The target was F0F1 ATP synthase subunit delta from Campylobacter, possibly a single domain of it.

Target sequence: MENIIARRYAKAIASRADINDFYQNLCILNSAFVLPKFKNIIESNEIKKERKMEFLDSFFDIKNSSFQNFLRLLIENSRLECIPQIVKELERQKDIKKKRF

Starting nanobody sequence: QVQLVESGGGLVQAGGSLRLSCAASGRTSSINSVGWFRQAPGKEREFVAAILLRLDTLYYADSVKGRFTISRDNAKNTVYLQMNSLKPEDTAVYYCAAQVRFSLQVENEGNYDYWGQGTQVTVSS

Backbone model:
């Protein structure tokens, strides 16, 4: 289930001209998933969606409105926990492109 | 566009204490972490301590654990390094550094985007 959902998000990102910016930003957030405090905030049903958005947005100095809209989509669909698998899917797709030779 | 100014360095006898301050100005909301590094004459700069500001997660080099404490005051945009039980081996120029791109590799000085000018700490026997 999570793999299918993550692949759908990765496919939507892969069609974008700014895919590298999305990938870099997702990697930043993905790296924080090893911290229990980060996971507790992401997975809490008691934290308002607006608060989750503010928290995640604070990780970035240069704001990217398209990426912010993507985070809002993940928050609205309760899919923030998919970020690690989305990163894996984007990396898999990059590896396929390298092997195209 | 972040500026960092260290203060609180000086001369202290072994066993004594000092508190270093790292005052941040400019676009301080972009800072994800603050680290302290030190460099003794003729040696490579080494990691001392760091704080992940978003999560209040603290890191210490093994050589300073139990003696140094990193803390912050958000209202003042200032990070502190409380140094207790100082040893002559702690003599160095101490630098604070700020990381705008989040990373758990807090000991890697290459991940820090802004650096202060440094403050001298000298611990005499």
């Amino acid at each position: 289930m999570e793999n299918i959902i993550a692949r759908r998000y990765a496919k939507a990102i892969a069609s974008r001209a700014d895919i590298n910016d999305f990938y870099q930003n997702l990697c930043i957030l993905n790296s924080a998933f090893v911290l229990p405090k980060f996971k507790n905030i992401i997975e809490s049903n008691e934290i308002k969606k607006e608060r989750k958005m503010e928290f995640l947005d604070s990780f970035f100095d240069i704001k990217n409105s398209s990426f912010q809209n993507f985070l809002r989509l993940l928050i609205e669909n309760s899919r923030l926990e998919c970020i690690p698998q989305i990163v894996k899917e984007l990396e898999r797709q990059k590896d396929i492109k390298k092997k195209r030779f | 566009q972040v500026q960092l100014v260290e203060s609180g360095g000086g001369l202290v006898q072994a066993g004594g204490s000092l508190r270093l301050s790292c005052a941040a100005s400019g676009r301080t909301s972009s800072i994800n972490s603050v680290g302290w590094f030190r460099q003794a004459p003729g040696k490579e700069r080494e990691f001392v301590a760091a704080i992940l500001l978003r999560l209040d997660t603290l890191y210490y080099a093994d050589s300073v654990k139990g003696r140094f404490t990193i803390s912050r005051d958000n209202a003042k945009n200032t990070v502190y390094l409380q140094m207790n039980s100082l040893k002559p081996e702690d003599t160095a120029v101490y630098y604070c550094a700020a990381q705008v791109r989040f990373s758990l590799q807090v000991e890697n000085e290459g991940n820090y985007d802004y650096w202060g000018q440094g403050t001298q700490v000298t611990v005499s026997s």

All structures and binding outcomes described here were computed, and none was measured.

The first candidate changed Phe102 to Met and Leu104 to Ile in the binder's CDR3 (numbered sequentially along the chain), and was far inferior by the score to the starting baseline. Phe102 had rested against target Ile28, Ala32 and Phe59, and Leu104 against target Leu35. Both replacements were hydrophobic, yet the binder could no longer be placed reliably, suggesting that shape mattered at one or both positions.

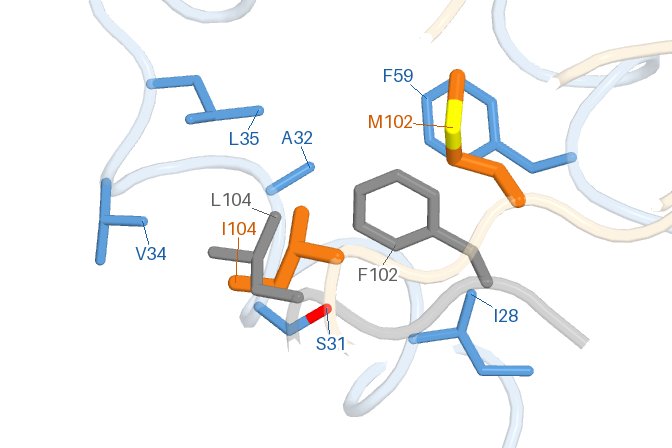
Phe102 to Met and Leu104 to Ile near target Ile28, Ala32, Leu35 and Phe59, with old side chains gray, new ones orange and target residues blue. The close-ups each come from a single predicted structure, whose polar contacts are dashed; a bond that most other predictions lack is treated as absent in the text.

Pairing Asn32 to Lys in CDR1 with Phe102 to Val was expected to reduce affinity greatly. Asn32 had hydrogen-bonded to the backbone of target Phe59. Lysine is longer and charged, while valine has much less reach than phenylalanine, so either could have accounted for the lack of a dependable binding mode.

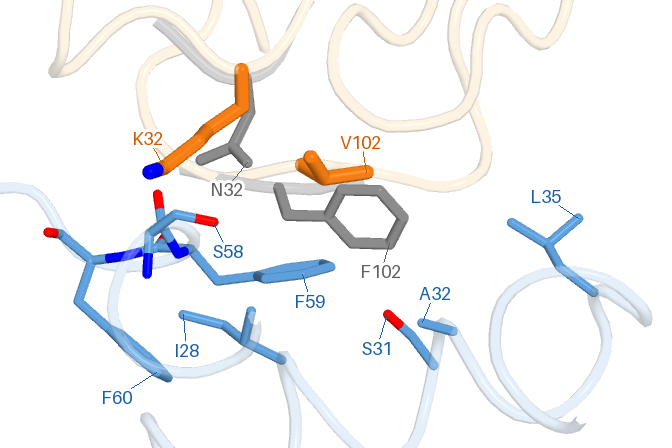
Asn32 to Lys and Phe102 to Val, overlaid on the baseline pose near target Ile28, Ala32 and Phe59.

Arg54 to Ala, in CDR2, gave a far inferior candidate by the score. The arginine had lain along target Ser58 and Phe59 and hydrogen-bonded to the Ser58 backbone. A methyl side chain offers little surface and no hydrogen bonds, which probably explained why the complex became uncertain.

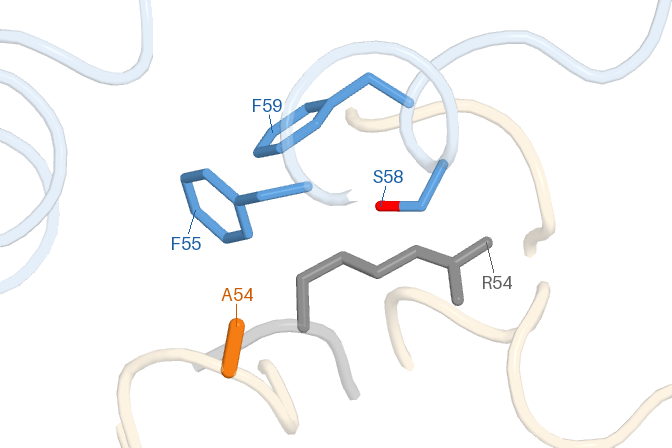
Arg54 to Ala beside target Phe55, Ser58 and Phe59.

Changing Leu52 to Tyr in CDR2 was expected to reduce affinity sharply. The leucine had only grazed target Leu35, yet no convincing complex emerged with tyrosine. So light a contact did not explain the loss, though the ring may have crowded its own loop or the interface.

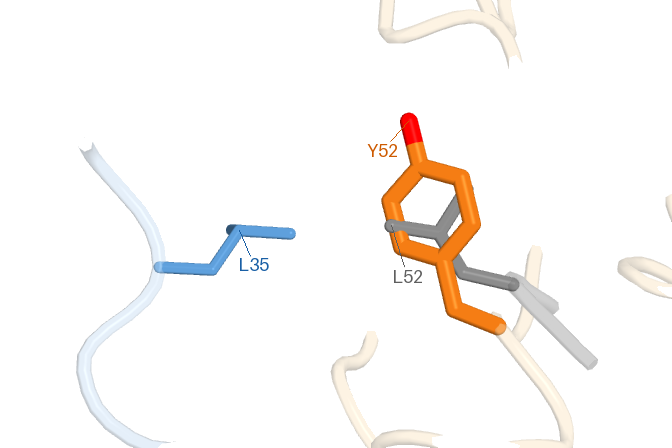
Leu52 to Tyr beside target Leu35.

With Phe102 to Trp, the binder was inferior by the score. Tryptophan kept an aromatic ring available for target Ile28, Ala32 and Phe59, but the binder's placement became doubtful. The larger indole presumably fitted this patch less well than a phenyl ring.

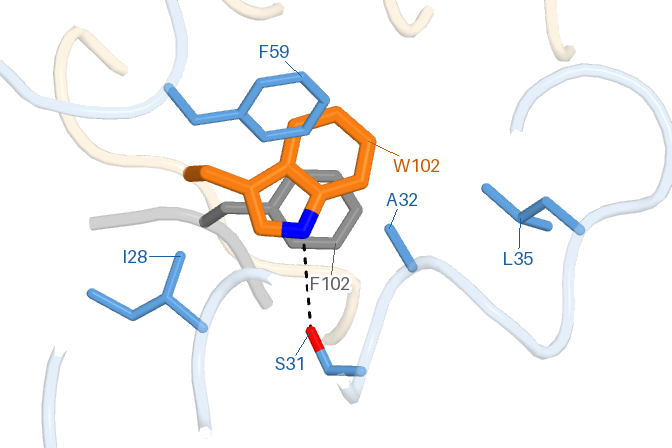
Phe102 to Trp near target Ile28, Ala32 and Phe59.

The CDR2 mutation Thr57 to Glu was expected to enhance affinity. Threonine had made no lasting contact, whereas glutamate reached target Leu35 and Lys37. Its extra length, and a negative charge near the lysine, plausibly extended the interface. This candidate became the baseline.

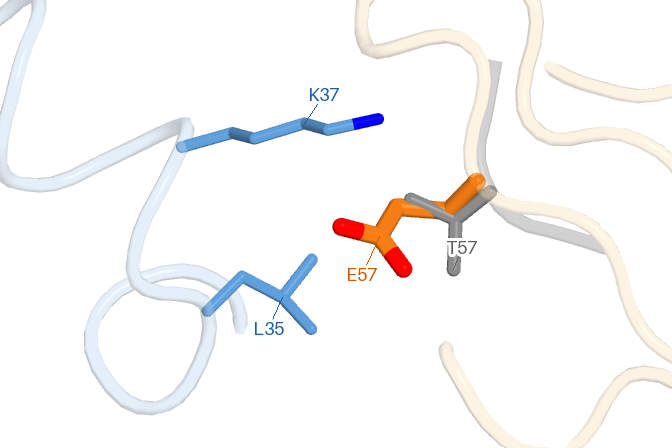
Thr57 to Glu beside target Leu35 and Lys37.

Arg101 to Leu with Phe102 to Met was far inferior to the new baseline by the score. Both original CDR3 residues had touched target Ile28, and the altered binder found no trustworthy position. Methionine at 102 had now appeared in two poor candidates, but always with another mutation, so its own effect remained unknown.

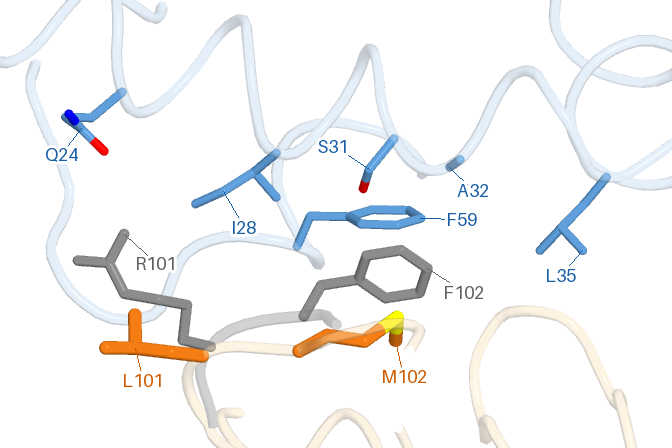
Arg101 to Leu and Phe102 to Met, overlaid on the baseline pose near target Gln24, Ile28 and Phe59.

In CDR1, Arg27 to Asn was expected to reduce affinity. Arginine had formed a salt bridge with target Asp61, while the short, neutral asparagine held no persistent contact. The hydrogen bond from binder Asn32 to target Phe59 also disappeared, suggesting that the bridge had helped position the loop.

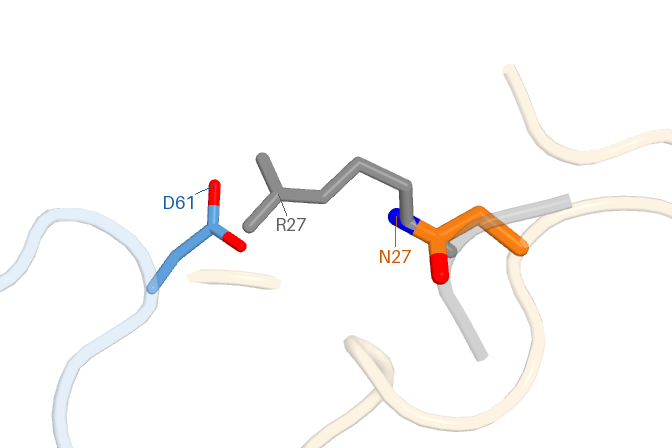
Arg27 to Asn beside target Asp61.

A candidate combining Leu55 to Tyr and Asp56 to Glu in CDR2 was far inferior by the score. Binder Leu55 had nestled among target Leu35, Lys37, Phe38 and Phe55, and the backbones of both binder residues had hydrogen-bonded to Lys37. Larger side chains may have upset this close fit, although the new geometry was too uncertain to tell.

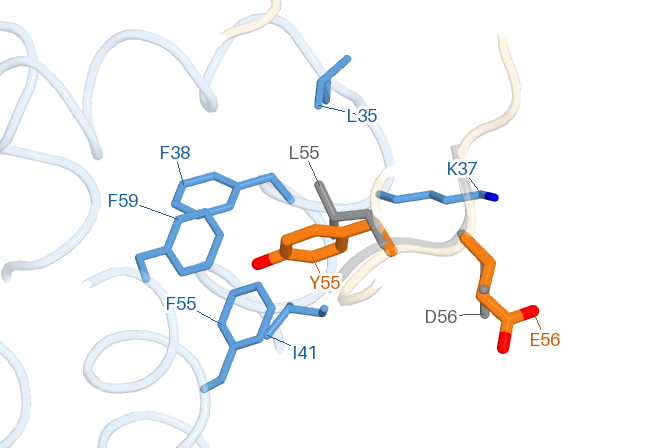
Leu55 to Tyr and Asp56 to Glu, overlaid on the baseline pose near target Leu35, Lys37, Phe38 and Phe55.

Together, Arg27 to Lys and Ser30 to Phe in CDR1 were expected to reduce affinity. Phenylalanine touched target Asp61 as serine had, but lysine did not keep the salt bridge. Binder Asn32 also lost its hydrogen bond, and binder Arg101 its contact with target Ile28. Positive charge alone seemed insufficient at 27, though the phenylalanine could have contributed.

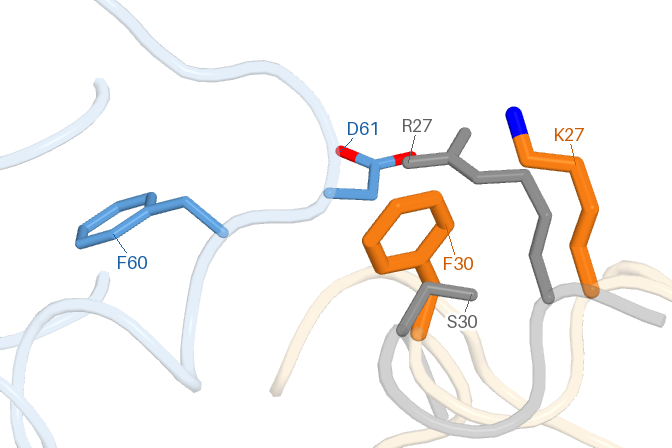
Arg27 to Lys and Ser30 to Phe near target Phe60 and Asp61.

By the score, Leu104 to Lys was inferior to the baseline. Leucine had met target Leu35, and with lysine the binding mode was unresolved. Holding a charged group against a hydrophobic surface costs favorable interactions with water, a likely reason for the decline.

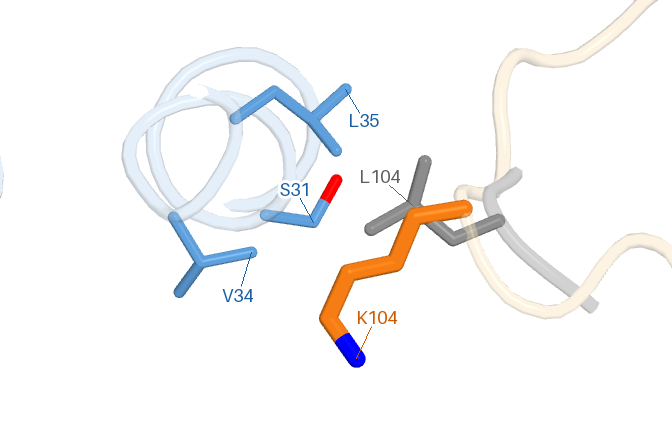
Leu104 to Lys near target Ser31, Val34 and Leu35.

Leu58 to Pro in CDR2 with Glu107 to Ala in CDR3 was superior by the score. Neither binder position engaged the target consistently before or after, so contacts did not explain the gain. Proline may have stiffened its loop, or removing a charge may have helped. Both mutations joined Glu57 in the baseline.

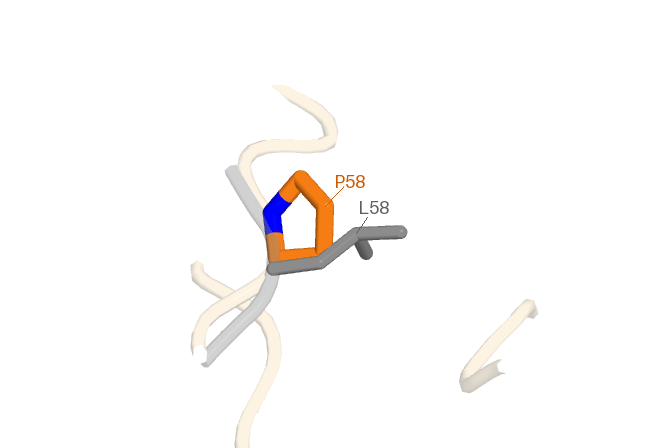
Leu58 to Pro, with no target residue near enough to draw.

Introducing Leu52 to Glu and Leu104 to Tyr was expected to reduce affinity substantially. Both leucines had bordered target Leu35, Leu52 only lightly, and no reliable arrangement remained without them. Added charge, added bulk or both may have been unwelcome around this nonpolar residue.

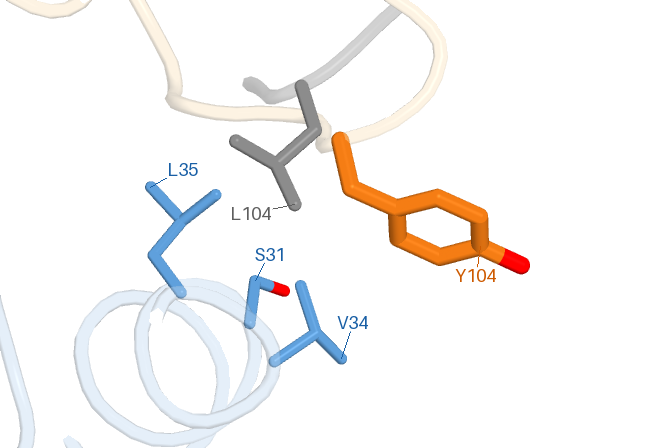
Leu104 to Tyr near target Ser31, Val34 and Leu35.

Gln99 to Met in CDR3 left predicted affinity essentially unchanged. Neither side chain made a sustained contact with the target, consistent with a position outside the interface. The baseline kept glutamine.

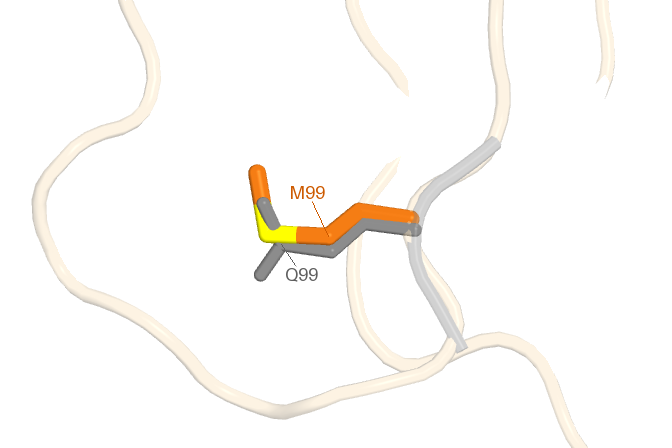
Gln99 to Met, with no target residue close enough to show.

Lengthening binder Asn32 to Gln was expected to enhance affinity. Asparagine had hydrogen-bonded to the backbone of target Phe59, whereas glutamine bonded to the backbone of target Ser58 and leaned against Phe59. One extra methylene apparently let the amide keep a backbone partner while adding packing. The mutation was carried into the baseline.

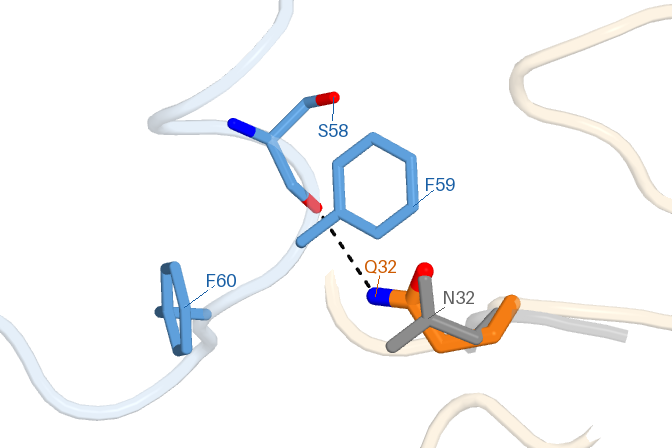
Asn32 to Gln beside target Ser58, Phe59 and Phe60.

The candidate bearing Glu57 to Asp and Phe102 to Tyr was far inferior by the score. In the baseline, Glu57 by now formed a salt bridge with target Lys37, and Phe102 still covered target Ile28, Ala32 and Phe59. The new complex was poorly defined. Aspartate may have fallen short of the lysine, or the tyrosine hydroxyl may have suited the nonpolar patch badly.

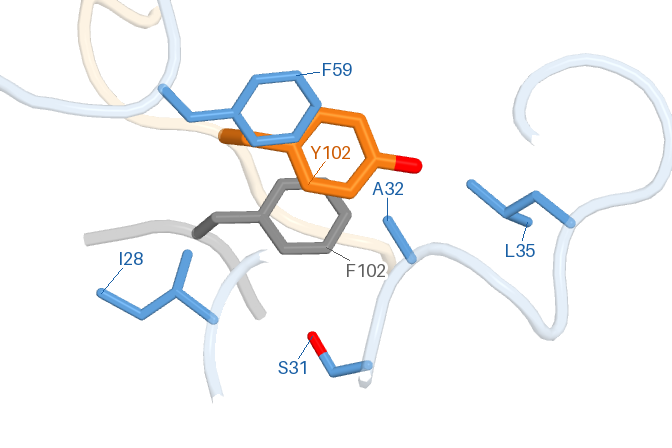
Phe102 to Tyr near target Ile28, Ala32 and Phe59.

Binder Leu55 to Glu was expected to reduce affinity severely. It put a carboxylate where leucine had sat among target Leu35, Phe38 and Phe55, and no credible placement followed. Any attraction to nearby target Lys37 probably could not repay the cost of burying that charge.

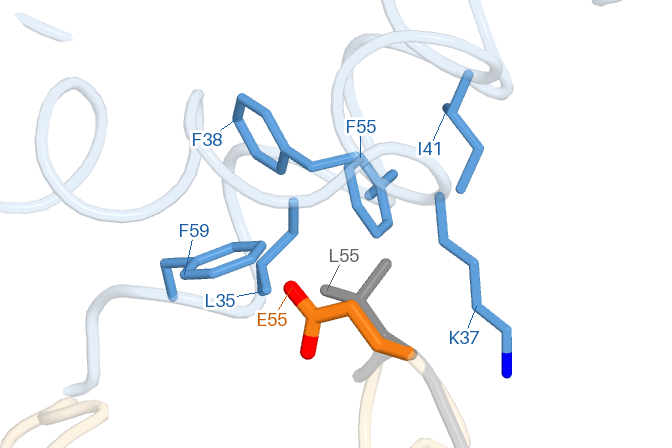
Leu55 to Glu, overlaid on the baseline pose near target Leu35, Lys37, Phe38 and Phe55.

Phe102 to Arg was far inferior by the score. The ring that had covered target Ile28, Ala32 and Phe59 gave way to a flexible, charged chain, leaving the binder's position in doubt. As with the other replacements here, the result fitted a preference for a nonpolar side chain of phenylalanine's size and shape.

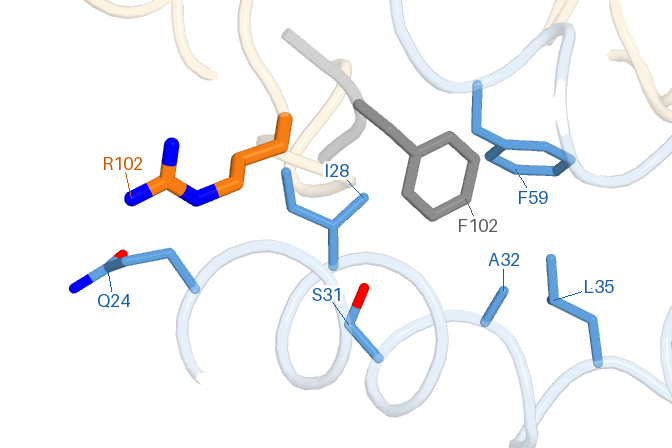
Phe102 to Arg, overlaid on the baseline pose near target Ile28, Ala32 and Phe59.

The best design carried Asn32 to Gln, Thr57 to Glu, Leu58 to Pro and Glu107 to Ala. It was far superior to the start by the score, and its interface was predicted with moderate confidence.

Final sequence: QVQLVESGGGLVQAGGSLRLSCAASGRTSSIQSVGWFRQAPGKEREFVAAILLRLDEPYYADSVKGRFTISRDNAKNTVYLQMNSLKPEDTAVYYCAAQVRFSLQVANEGNYDYWGQGTQVTVSS

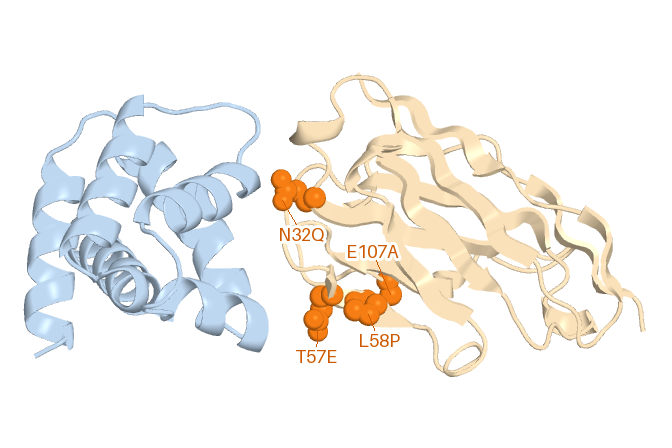
The whole final complex, with the target pale blue, the binder pale orange and side chains that differ from the start as orange spheres.

The predictions favored a binder with closely fitted hydrophobic side chains: Phe102 against target Ile28, Ala32 and Phe59, Leu55 among target Leu35, Lys37, Phe38 and Phe55, and Leu104 against target Leu35. Around these they favored long polar side chains, with Arg27 bridging to target Asp61, Glu57 bridging to target Lys37, and Arg54 and Gln32 bonding to the target's Ser58 backbone while resting on Phe59. Binder Ser30 against target Asp61, and hydrogen bonds from the backbone of binder Leu55 and Asp56 to target Lys37, completed the interface. The binder's Pro58 and Ala107 were favored as a pair, without steady target contact.

The predictions argued against charge at binder positions 55, 102 and 104, against bulkier residues at 52 and 102, and against trading Arg27 or Arg54 for a short, neutral side chain.